The target was a bacterial DUF4258 domain-containing protein: MKVLQQMRQAIRQQKYRISSHANDEMADDFLEAADIENIIFTGKIMRKFTHDPRGARYEVLGDTMDSRRAYAVCRLLASGTFLIITAYVEEKR

The starting design was an antibody Fv: VH: EVQLVESGGGLVQPGGSLRLSCAASGFTFDDQTFHWVRQAPGKGLEWVASIYQENGGSSYADSVKGRFTISADTSKNTAYLQMNSLRAEDTAVYYCARVYEEDVFDEPYFEGFEYWGQGTLVTVSS VL: DIQMTQSPSSLSASVGDRVTITCRASQSMVHEVAWYQQKPGKAPKLLIYSANILHSGVPSRFSGSRSGTDFTLTISSLQPEDFATYYCQQEFSYPLTFGQGTKVEIK

The site spanned strands bearing Arg47, Phe49, Arg75 and Ile85, a loop from His51 to Arg54, and helical residues including His21 and Glu25. Antibody residues carry H: or L: for the heavy or light chain, while target residues have no prefix; numbering is sequential along each chain. All structures and outcomes here were computed, and none was tested experimentally. Each mutant was built on the working design, the best so far, and compared with it.

H:T33L was predicted to bind better and became the working design. In CDR-H1, threonine had only grazed Arg54, whereas leucine lay against both Pro53 and Arg54. Its longer, nonpolar side chain probably suited the proline ring and the arginine's aliphatic stem. Arg54 also gained a salt bridge with H:Glu107 and a hydrogen bond to the H:Pro108 backbone, while losing its hydrogen bond to H:Tyr52.

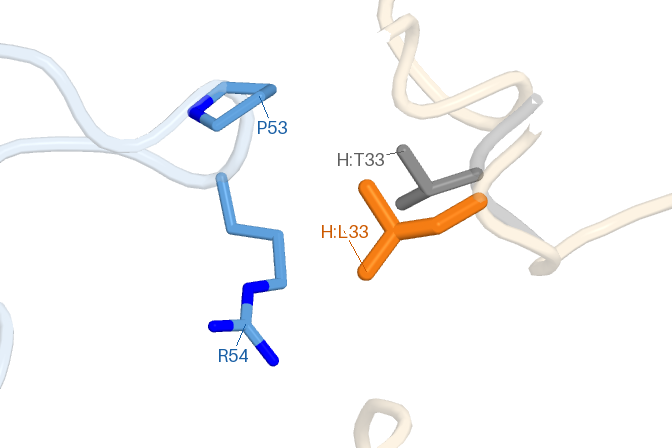
H:T33L beside Pro53 and Arg54, with the old side chain gray, the new one orange and target residues blue. The close-ups each come from a single predicted structure, whose polar contacts are dashed; only those that persist from model to model count as bonds in the text.

H:Y52F scored below the working design and was dropped. Either ring at this CDR-H2 position rested on Pro53 and Arg54, so the contacts did not explain the loss.

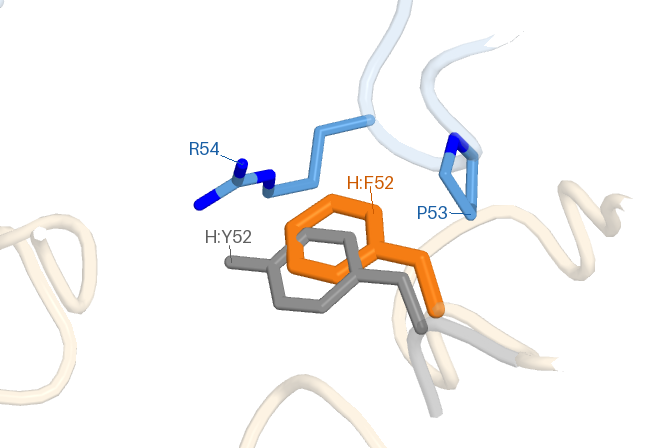
H:Y52F with target residues Pro53 and Arg54.

H:Y109R brought a predicted loss and was discarded. The CDR-H3 tyrosine had touched His21 and Ile85, but arginine kept only His21. A flexible, charged side chain was probably a poorer partner for the nonpolar isoleucine.

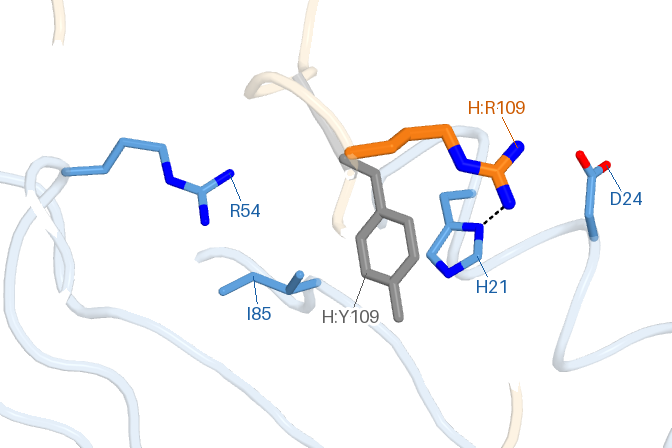
H:Y109R with the target's His21, Asp24, Arg54 and Ile85.

L:E32K + L:F92W + L:S93D ranked higher, and all three were kept. In CDR-L1, L:Glu32 had lacked a steady partner; lysine hydrogen-bonded to His21 and formed a salt bridge with Glu25, a charge glutamate could not complement. In CDR-L3, tryptophan retained the Phe49 contact and the backbone hydrogen bond to Arg57, but touched Val73 in place of Arg47. L:Asp93 sat against Phe49 as serine had. Elsewhere, H:Glu111 gained a hydrogen bond to His21, and H:Tyr109 left Ile85. No single mutation could be credited.

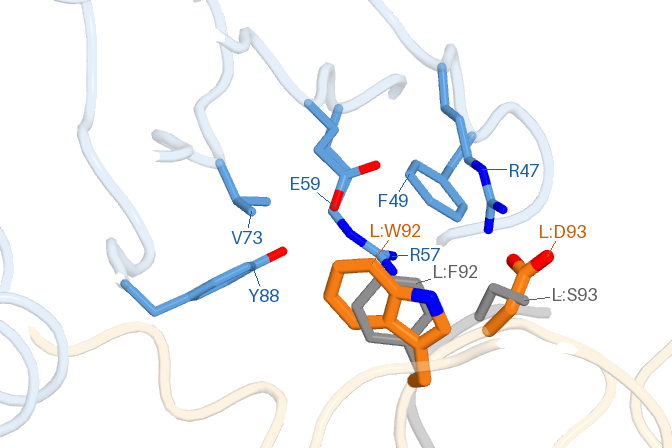
L:F92W + L:S93D amid the target's Arg47, Phe49, Arg57, Glu59, Val73 and Tyr88.

H:F110I left the ranking about unchanged and was not adopted. The CDR-H3 phenylalanine had leaned on Thr86, while isoleucine merely brushed Arg54. A new hydrogen bond from H:Tyr109 to His21 may have compensated.

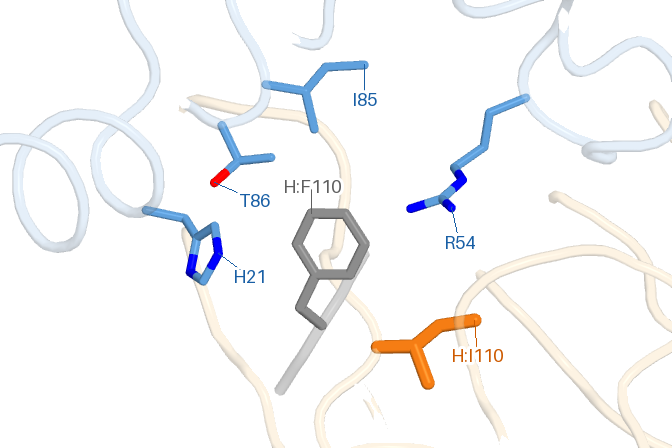
H:F110I with the target's His21, Arg54, Ile85 and Thr86.

H:S50W + H:Y52E + L:W92L was predicted to bind far worse and was rejected. The complex could not be modelled reliably, leaving no new contacts to interpret. The mutations removed the rings at Pro53 and Arg54 and at Phe49 and Val73, and added bulk where H:Ser50 had skimmed Pro53. Any of these might have been responsible.

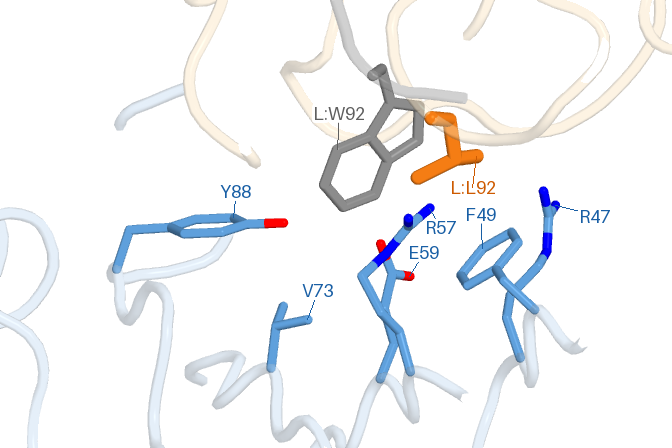
L:W92L with the target's Arg47, Phe49, Arg57, Glu59, Val73 and Tyr88.

L:S28R ranked lower, so serine stayed. This CDR-L1 serine had hydrogen-bonded to Arg93, whereas arginine found no lasting partner. L:Val30 also lost Arg93, and the framework residue L:Arg66 lost its hydrogen bond to the Lys92 backbone. Repulsion from the target's positively charged end was a plausible cause.

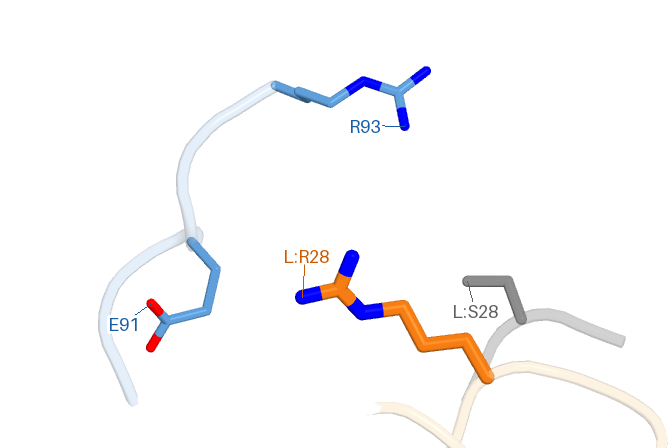
L:S28R near the target's Glu91 and Arg93.

H:S59P + L:Y94N produced a large predicted loss and was abandoned. H:Ser59 had hydrogen-bonded to the His51 backbone and touched Pro53, while L:Tyr94 had covered His51, Asp52 and Pro53. The mutant's placement was too uncertain to read. Proline lacks a hydroxyl and asparagine a broad ring, so both supports for this loop may have weakened, although their effects were not separated.

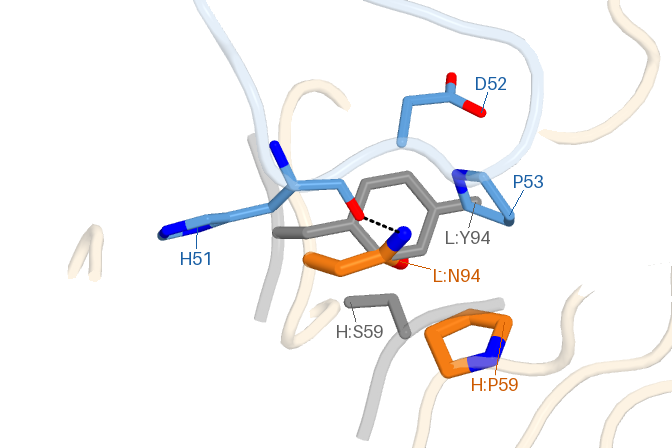
H:S59P + L:Y94N with the target's His51, Asp52 and Pro53.

H:E101Q scored about level with the working design, which stood. The CDR-H3 glutamate's salt bridge with Arg54 gave way to a glancing contact, and H:Phe105 reached Leu77. The salt bridge appeared dispensable.

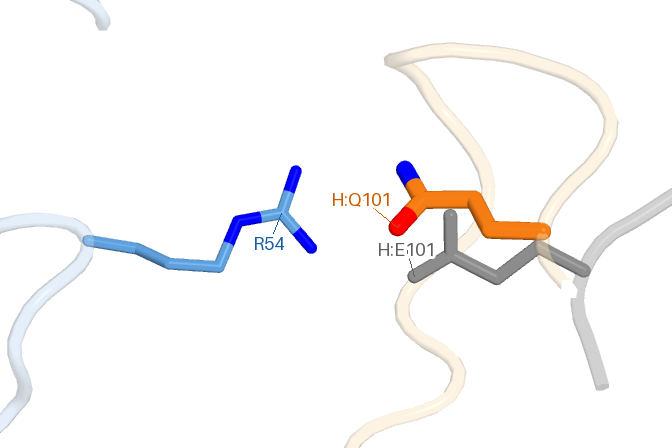
H:E101Q beside the target's Arg54.

H:E101R gave a predicted gain and was carried forward. Arginine also gave up the Arg54 salt bridge and made no steady target contact. However, H:Tyr109 now lay against Arg54 and Ile85 and hydrogen-bonded to Arg75, while H:Glu111 lost its bond to His21. Since glutamine had made little difference, removing the negative charge seemed insufficient; arginine may have helped indirectly by rearranging CDR-H3.

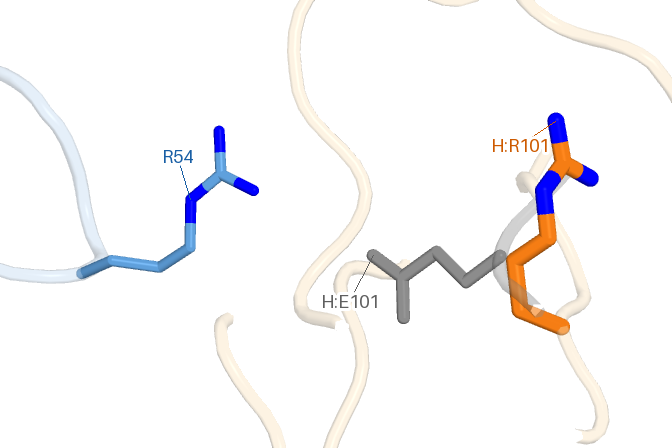
H:E101R beside the target's Arg54.

H:G112A scored below the working design and was set aside. Neither residue held a target contact, but the neighboring interactions shifted. H:Tyr109 traded Arg54 and Arg75 for His21 and Thr86, H:Phe110 left Ile85, and H:Glu107 gained a salt bridge with Arg54. Glycine's backbone freedom may have permitted a more favorable CDR-H3 shape.

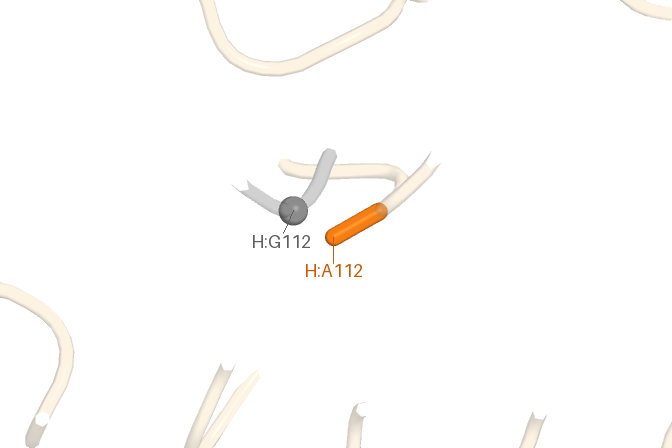
H:G112A, with no target residue close enough to draw.

H:Y52F, tried on the current working design, ranked about the same and was not kept. Both rings again met Pro53 and Arg54. The contrast with its earlier loss suggested that the effect depended on the surrounding sequence.

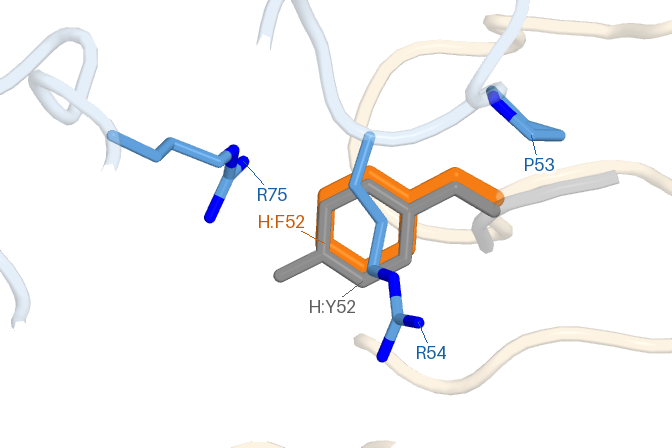
H:Y52F with the target's Pro53, Arg54 and Arg75.

H:S58T made no clear predicted difference and was left out. Serine and threonine alike only skirted Pro53 from CDR-H2, so the extra methyl group apparently added little.

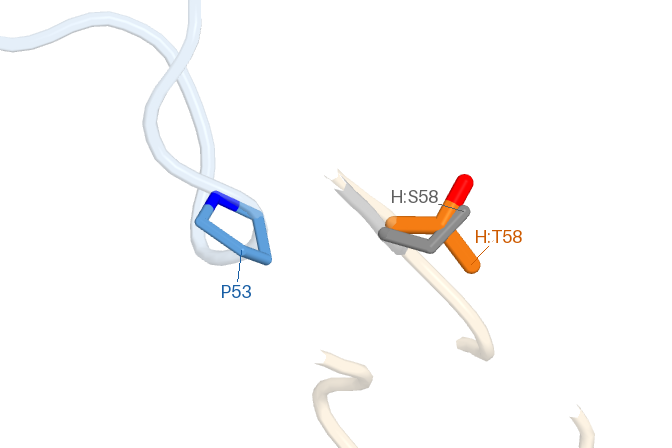
H:S58T near the target's Pro53.

H:Y52F + L:M29V was predicted to bind better and became the working design. Phenylalanine preserved the contacts with Pro53 and Arg54. In CDR-L1, methionine had lightly touched Arg93, valine had no steady target contact, and L:Val30 also lost Arg93. These changes did not explain the gain. Because H:Y52F alone had been neutral on this background, L:M29V or the combination was the likely source.

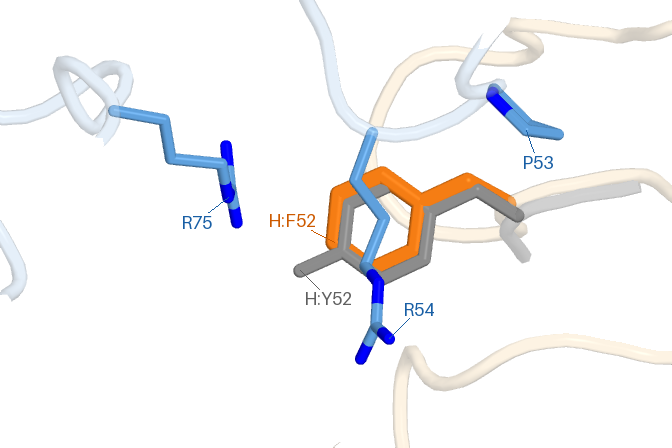
H:Y52F with target residues Pro53, Arg54 and Arg75.

L:Q27E ranked alongside the working design and was not retained. A marginal CDR-L1 contact with Arg47 became a salt bridge, perhaps too exposed to water to yield a net benefit.

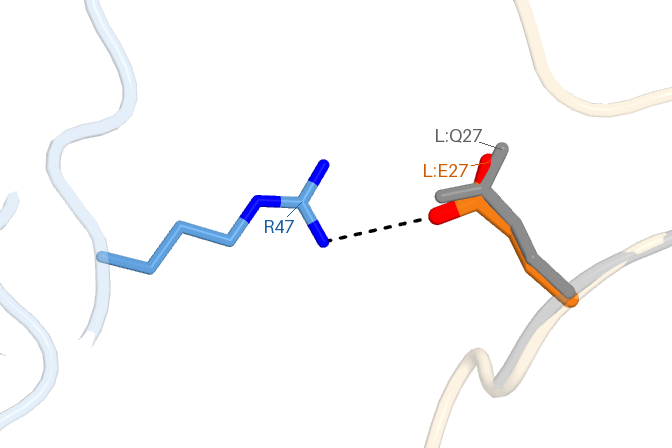
L:Q27E beside the target's Arg47.

The best design therefore carried H:T33L + H:Y52F + H:E101R + L:M29V + L:E32K + L:F92W + L:S93D. It ranked far above the start, with a confidently predicted interface: VH: EVQLVESGGGLVQPGGSLRLSCAASGFTFDDQLFHWVRQAPGKGLEWVASIFQENGGSSYADSVKGRFTISADTSKNTAYLQMNSLRAEDTAVYYCARVYREDVFDEPYFEGFEYWGQGTLVTVSS VL: DIQMTQSPSSLSASVGDRVTITCRASQSVVHKVAWYQQKPGKAPKLLIYSANILHSGVPSRFSGSRSGTDFTLTISSLQPEDFATYYCQQEWDYPLTFGQGTKVEIK

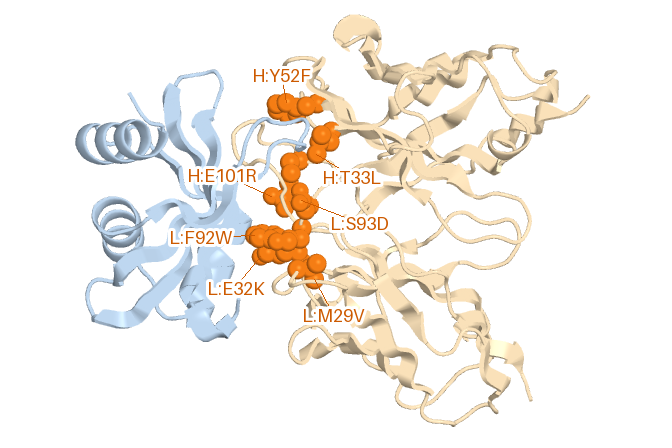
The final complex, with the target pale blue, the binder pale orange and side chains differing from the start as orange spheres.

Overall, the predictions favored nonpolar and aromatic cover for the target's His51–Arg54 loop, supplied by H:Leu33, H:Phe52 and L:Tyr94, with H:Ser59 bonding to its backbone. In CDR-H3, they favored tyrosine at H:109, reaching Arg54, Arg75 and Ile85, supported by arginine at H:101 and glycine at H:112. The acidic H:Asp106 and H:Glu107 engaged Ser20 and Arg75, respectively, though neither was varied.

On the light chain, the favored combination put positive L:Lys32 against Glu25, aromatic L:Trp92 on Phe49, and negative L:Asp93 in a salt bridge with Arg47 in the final model. The small, polar L:Ser28 suited Arg93. The predictions argued against arginine at L:28 or H:109, alanine at H:112, and the combined changes that stripped rings from around Pro53 and Phe49. An added salt bridge was not in itself enough for a predicted gain.